# Antibody Fv design against a DUF4258 domain-containing protein

The target is a DUF4258 domain-containing protein from Propionibacteriaceae.

Target sequence: MKLKLTQAARKHRIGAARIAHVVSTSQPTVGVRPSGEPEYYWIGGDDRGLELEIVGVLVQTDGEPTMLIIHAMPTALRRK

Starting Fv, with heavy (HC) and light (LC) chains each numbered sequentially: VH: QVQLQESGPGLVAPSQSLSITCTVSGFLLAKSVINWVRQPPGKGLEWLGMITINGIAAYNSALKSRLSISKDNSKSQVFLKMNSLHTDDTARYYCARSIDEILQYWGQGTTLTVSS VL: DIVLTQSPASLSASVGETVTITCRASGNIKGALAWYQQKQGKSPQLLVYYVDLLEDGVPSRFSGSGSGTQYSLKINSLQPEDFGSYYCQHGYNLPLTFGGGTKLEIK

Predicted structure:
């Protein structure tokens, strides 16, 4: 499964390797978008021990599924 | 292999109703969002509406009073109905599967001509 | 409803040139923007989604950019197969809307 990052996911300059670590080592909470499509939420430690919050959607391009990361942020930066 | 195919009546008189069927294969309709888009000859694309995974439809605001979208998951079919046709409804009608509001897979389209 | 205004409506260019097409949204769409190519007599095909992510199989001479209300599609080193119509589309909220299109013709 591929990871791709949107501009919004790149806002806090968290590298794809850190995001992949959280995604591969944490169980997501599954939400539902207004369309009925699943949306995936992770809160977990990256490979440096820093806690991240990550949101993704599954997008299927020809052949291989892609997890599209639409949000990635250190939990320490949450609004106040 | 993902495929969508539209079928419709081709030619319809004004004031009548349109019914177009989108038949899908290579994916589960029950887990997919399907959109309808039309294109008048020589003009741009116009989104008509969509049907969600849960069978709830949303519509283009200007056309909502005339449109109905429904589906039959067991037949892998999505239906577009449009009432009170005008000659302005002459267009090529597409169905398209979206993922996160991105229209990734499109049918070939079917042409509707509304003429007296 | 969010209105997308594309410019130019048409342009002519030669093979090998670089062109840029713009799409302006009437409200902030927060990067929920896709670009489609439509060749004469064919269905639209997705090129770019979420501003700058290329669909698999799309050549790297295509690139997207922008944010907020202003977005662009750039085509470097035009090839003969690039001529046709281009549409932007937002997916920020319902209804989904398309730009008016840009017809790219060979000079």
């Amino acid at each position: 499964m591929k990871l791709k990052l949107t501009q919004a996911a790149r806002k806090h300059r968290i590298g794809a390797a850190r995001i992949a670590h959280v995604v591969s080592t944490s169980q997501p909470t599954v939400g539902v978008r207004p369309s009925g499509e699943p949306e995936y939420y992770w809160i977990g430690g990256d490979d440096r021990g820093l806690e991240l919050e990550i949101v993704g959607v599954l997008v299927q391009t020809d052949g291989e599924p892609t997890m599209l990361i639409i949000h990635a942020m250190p939990t320490a930066l949450r609004r106040k | 292999q993902v495929q969508l195919q539209e079928s419709g009546p081709g030619l319809v008189a004004p004031s009548q109703s349109l019914s177009i069927t989108c038949t899908v294969s290579g994916f589960l309709l029950a887990k997919s969002v399907i959109n309808w888009v039309r294109q008048p000859p020589g003009k741009g694309l116009e989104w008509l509406g969509m049907i969600t995974i849960n069978g709830i439809a949303a519509y283009n605001s200007a056309l909502k009073s005339r449109l109905s979208i429904s589906k039959d998951n067991s037949k892998s079919q999505v239906f577009l109905k449009m009432n009170s046709l005008h000659t302005d409804d002459t267009a090529r009608y597409y169905c398209a599967r979206s993922i996160d509001e991105i229209l990734q897979y499109w049918g070939q389209g079917t042409t509707l001509t509304v003429s007296s | 409803d969010i209105v997308l205004t594309q410019s130019p409506a048409s342009l002519s260019a030669s093979v090998g040139e670089t062109v840029t097409i713009t799409c302006r949204a009437s409200g902030n769409i927060k990067g929920a923007l896709a670009w489609y190519q439509q060749k004469q007599g064919k269905s639209p095909q997705l090129l770019v989604y979420y501003v700058d992510l290329l669909e698999d199989g799309v050549p790297s001479r295509f690139s997207g950019s922008g944010s907020g209300t202003q977005y662009s599609l750039k085509i470097n080193s035009l090839q003969p197969e690039d001529f046709g119509s281009y549409y932007c589309q937002h997916g920020y909220n319902l209804p989904l809307t398309f730009g008016g299109g840009t017809k790219l013709e060979i000079k």

All structures and binding effects described here are computed, and none is measured.

## 1. LC D52Q and LC L54F

In CDR-L2, LC D52 forms a salt bridge with target R10, and the LC L54 backbone hydrogen-bonds to target K4. Together, LC D52Q and LC L54F are predicted to weaken binding greatly. The variant has no reliable pose, so the cause is uncertain, although neutral glutamine cannot supply the charge that pairs with R10.

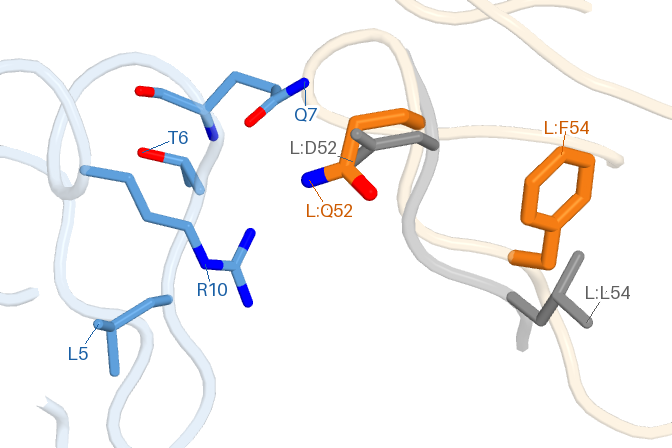
LC D52Q and LC L54F near target L5, T6, Q7 and R10, with old side chains gray, new ones orange and target residues blue. The close-ups each come from a single predicted structure, whose polar contacts are dashed; the text follows the consensus of the predictions, so the two can differ.

## 2. HC D100H

HC D100, in CDR-H3, forms a salt bridge with target R33, packs against V57 and makes a backbone hydrogen bond to E37. With HC D100H, predicted binding goes up, and the variant becomes the parent sequence.

Histidine retains the V57 and E37 contacts, hydrogen-bonds to R33 and the L58 backbone, and packs against R33 and E37. HC E101 takes over the salt bridge, while two contacts with target Q60 disappear. The ring probably fills this site better and reduces the negative charge beside E37.

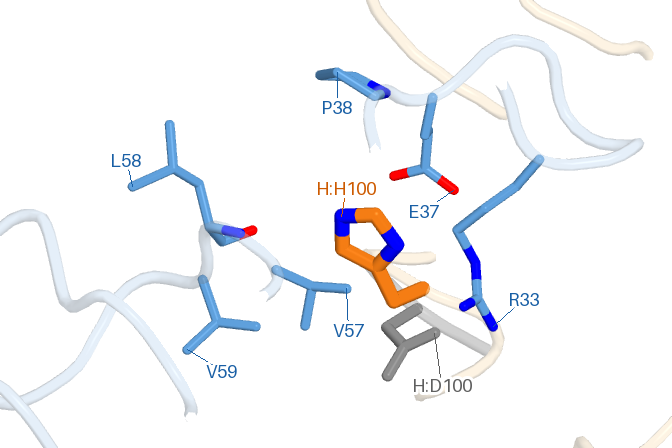
HC D100H among target R33, E37, V57 and L58.

## 3. LC V51S and LC L53T

LC V51 grazes target Q7, and LC L53 packs against T6. Set against the parent sequence, the LC V51S/L53T variant has inferior predicted binding. Serine remains marginal at Q7, and threonine only brushes target K4, T6 and L68. Reduced packing on T6 may be responsible, but the two mutations are not separated.

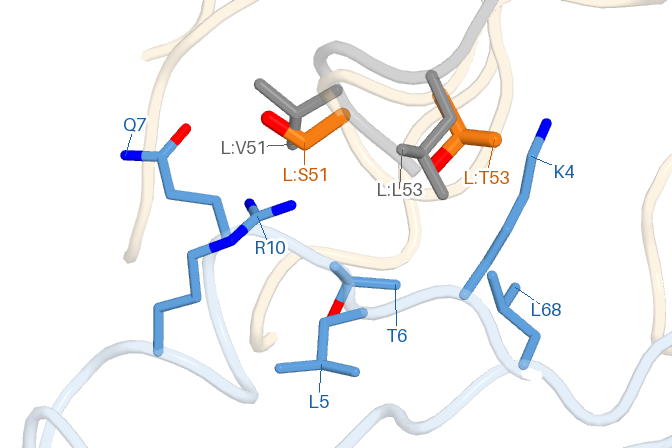
LC V51S and LC L53T beside target K4, T6, Q7 and L68.

## 4. HC A58K and HC H100D

HC A58, in CDR-H2, has no stable target contact, whereas HC H100 lies against target R33, E37 and V57. HC A58K with the reversion HC H100D weakens predicted binding. Lysine scarcely reaches target P34, and aspartate regains its salt bridge but loses the ring's additional contacts. This agrees with trial 2, although lysine may share the cost.

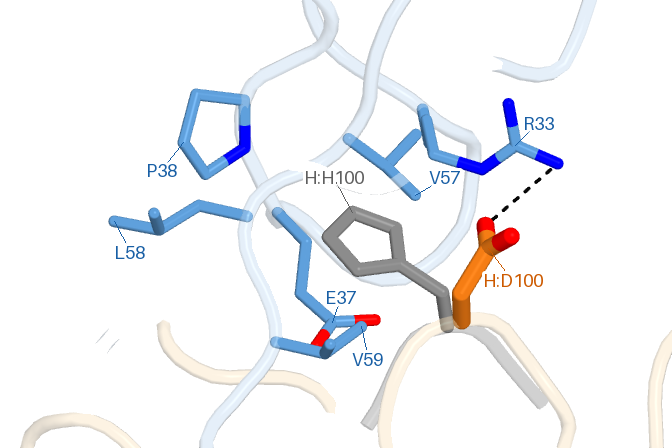
HC H100D among target R33, E37, V57 and L58.

## 5. LC G31E and LC A32R

Neither LC G31 nor LC A32, in CDR-L1, touches the target consistently. Predicted binding rises with LC G31E and LC A32R, and both enter the parent sequence.

Glutamate hydrogen-bonds to target Q7 and the backbone of A8, both helical residues. Arginine sits near the like-charged target R33, and the HC H100 bond to L58 and HC V33 packing on S35 are lost. The glutamate's bonds are the more plausible source of the gain, but neither mutation is tested alone.

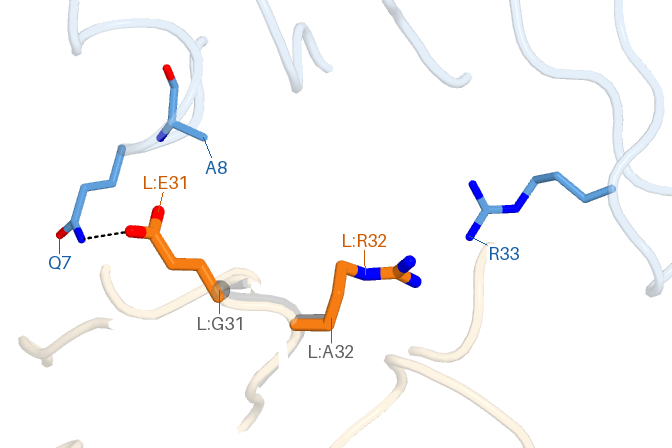
LC G31E and LC A32R with target Q7, A8 and R33.

## 6. HC A58Y and LC N93S

HC A58 and the CDR-L3 residue LC N93 both lack stable target contacts. The HC A58Y/N93S combination, with the serine on LC, is computed to bind better than the parent sequence and replaces it. Tyrosine lightly touches target P34, serine makes no lasting contact, and HC V33 again packs against S35. The ring may help seat this target loop, though such sparse contacts explain little.

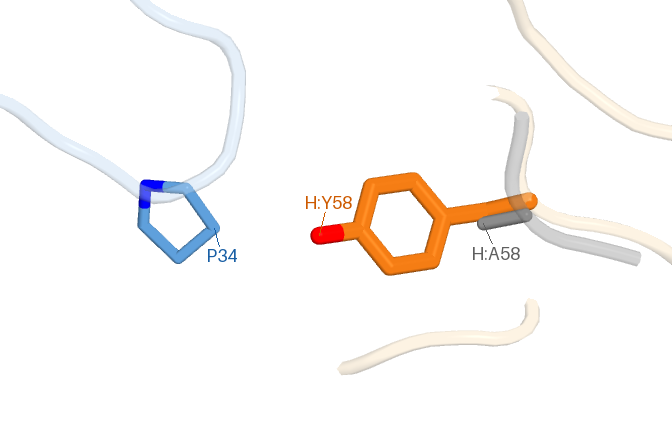
HC A58Y beside target P34.

## 7. HC Y58K and LC R32A

HC Y58 grazes target P34, and LC R32 lies near target R33. HC Y58K and LC R32A together weaken predicted binding. Neither replacement engages the target. Any relief of repulsion from R33 is apparently outweighed by losing the tyrosine, the arginine or both.

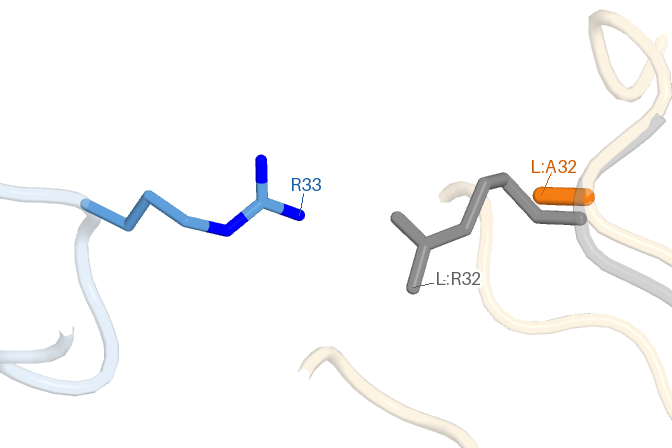
LC R32A near target R33.

## 8. HC N54Y and LC E31L

HC N54, in CDR-H2, just reaches target G36, while LC E31 hydrogen-bonds to Q7 and A8. With HC N54Y and LC E31L, predicted binding falls sharply. Tyrosine packs against target V32 and G36, and leucine against Q7 and A8, but leucine's side chain cannot hydrogen-bond. Packing appears a poor substitute at the helix, although the tyrosine may also interfere.

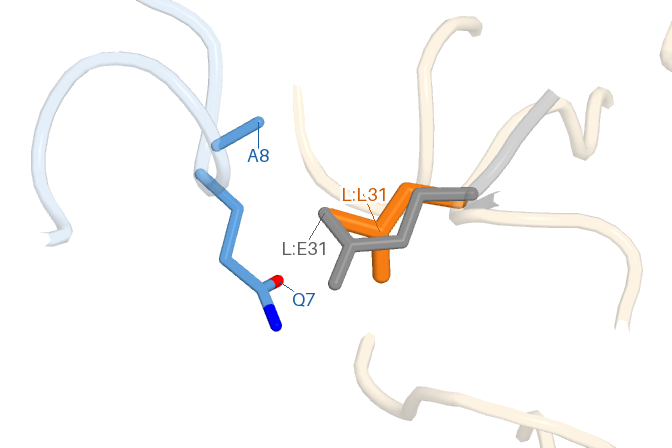
LC E31L against target Q7 and A8.

## 9. HC R97G and LC L53R

HC R97, at the base of CDR-H3, has no persistent target contact, and LC L53 rests on target T6. The HC R97G/LC L53R variant is far inferior to the parent sequence in predicted binding, and its pose is unreliable. Glycine might loosen CDR-H3, or the new arginine might be repelled by target K4 and R10.

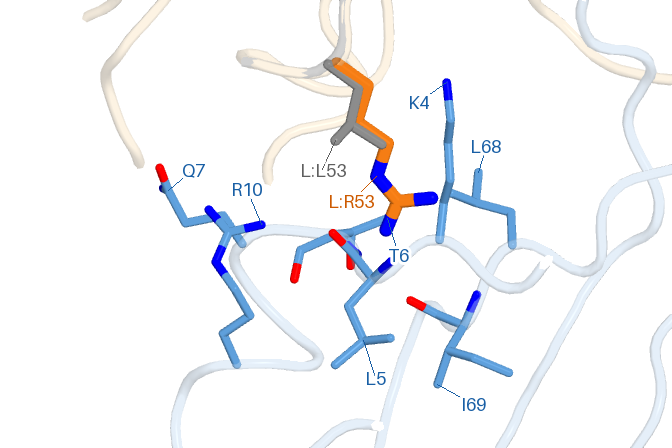
LC L53R, overlaid on the parent pose, near target K4, T6, R10 and L68.

## 10. HC K31Y and HC E101N

HC K31, in CDR-H1, makes no stable target contact. HC E101 pairs with target R33 but also approaches the acidic E37. HC K31Y with HC E101N has essentially no effect on predicted binding, and the parent sequence is retained. Neither new residue engages the target, while CDR-L2 gains some packing. Losing an attraction and a repulsion together may roughly cancel out.

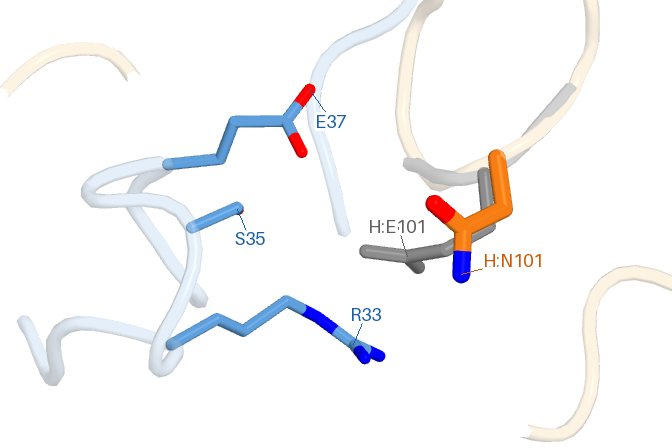
HC E101N near target R33, S35 and E37.

## 11. LC Y49M

The framework residue LC Y49 hydrogen-bonds to target K4 and packs against L68. With LC Y49M, predicted binding drops steeply. Methionine loses both contacts and only skims target V59 and T61, and LC D56 stops packing on T61. This single mutation suggests that the site depends on tyrosine's combination of a flat ring and a hydroxyl.

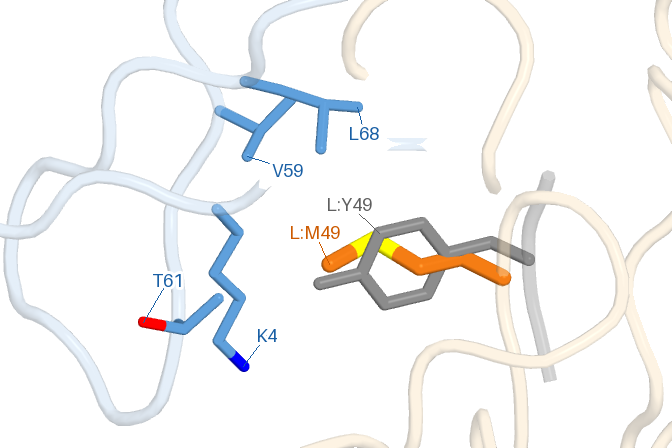
LC Y49M among target K4, V59, T61 and L68.

## 12. LC E31A and LC D52Y

LC E31 bonds to target Q7 and A8, and LC D52 pairs with R10. Compared with the parent sequence, the LC E31A/D52Y variant is predicted to bind far less well. Alanine hardly reaches Q7. Tyrosine packs on target T6 and Q7 and hydrogen-bonds to R10 and the L5 and Q7 backbones. These additions apparently cannot compensate for removing two carboxylates from around the helix.

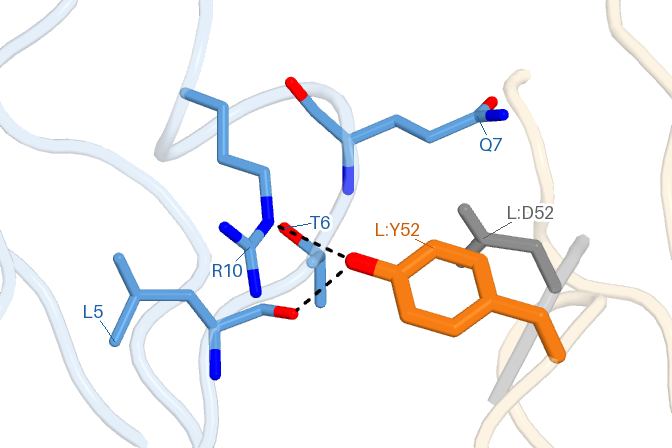
LC D52Y against target L5, T6, Q7 and R10.

## 13. HC Y58E

HC Y58 makes only glancing contact with target P34. HC Y58E weakens predicted binding. Glutamate has no stable target contact, and HC V33 loses its packing on S35. Tyrosine is thus preferred to glutamate here, perhaps because its ring supports the fit around the loop.

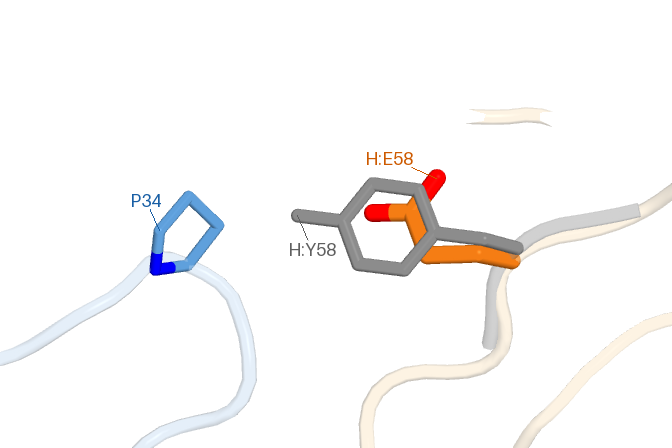
HC Y58E beside target P34.

## 14. HC Y105F and LC Y49R

HC Y105, in CDR-H3, grazes target Q60, and LC Y49 contacts K4 and L68. Predicted binding declines with HC Y105F and LC Y49R. Phenylalanine makes no lasting contact, and arginine hydrogen-bonds to the Q60 backbone instead of engaging K4 and L68. As with methionine, losing those two contacts is a likely cost, here perhaps softened by the new bond.

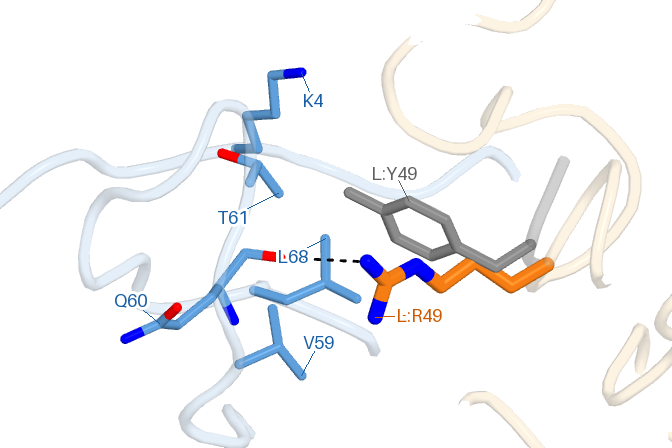
LC Y49R among target K4, Q60, T61 and L68.

## 15. LC D52H and LC L53F

LC D52 pairs with target R10, and LC L53 packs on T6. The LC D52H/L53F variant shows lower predicted binding than the parent sequence. Histidine packs against target Q7, and phenylalanine covers K4, L5, T6 and L68. The broader packing probably fails to repay the lost salt bridge, although phenylalanine's own effect is unresolved.

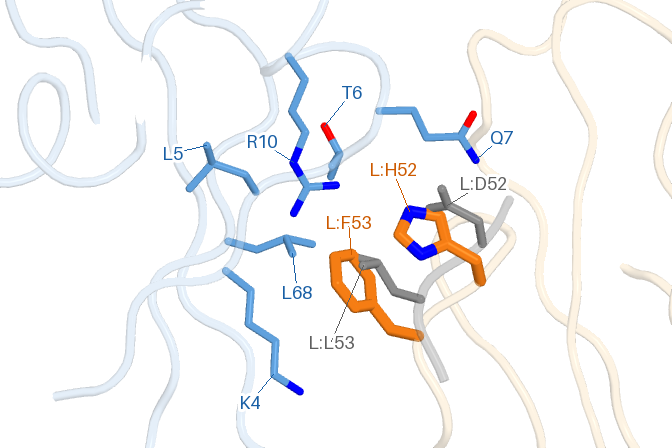
LC D52H and LC L53F near target K4, T6, Q7, R10 and L68.

## Final design and target preferences

The best design comes from trial 6 and carries HC A58Y, HC D100H, LC G31E, LC A32R and LC N93S. Its interface is modelled with confidence, and it is predicted to bind far better than the starting Fv.

Final sequence: VH: QVQLQESGPGLVAPSQSLSITCTVSGFLLAKSVINWVRQPPGKGLEWLGMITINGIAYYNSALKSRLSISKDNSKSQVFLKMNSLHTDDTARYYCARSIHEILQYWGQGTTLTVSS VL: DIVLTQSPASLSASVGETVTITCRASGNIKERLAWYQQKQGKSPQLLVYYVDLLEDGVPSRFSGSGSGTQYSLKINSLQPEDFGSYYCQHGYSLPLTFGGGTKLEIK

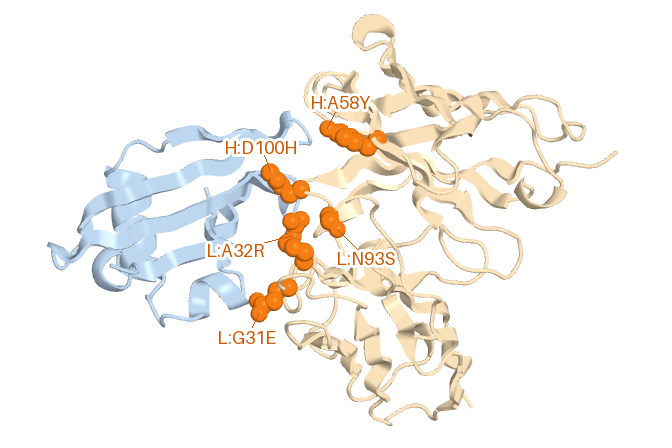
The final complex, with the target pale blue, the binder pale orange and side chains differing from the start as orange spheres.

On the light chain, the predictions favor tyrosine at LC 49 against target K4 and L68, and leucine at LC 53 against T6. At the target helix, they favor glutamate at LC 31 for Q7 and A8, and aspartate at LC 52 for R10. The evidence for LC 31, 52 and 53 comes only from paired mutations.

On the heavy chain, they favor histidine over aspartate at HC 100, against target R33, E37 and V57, and tyrosine over a charged residue at HC 58, near P34. HC V33, M50, T52 and I53 pack along target S35 to E37, but their preferences are untested. The HC E101 salt bridge appears dispensable.

The predictions argue against replacing LC Y49 or trading either helix-facing carboxylate for an uncharged side chain, even one that offers more packing.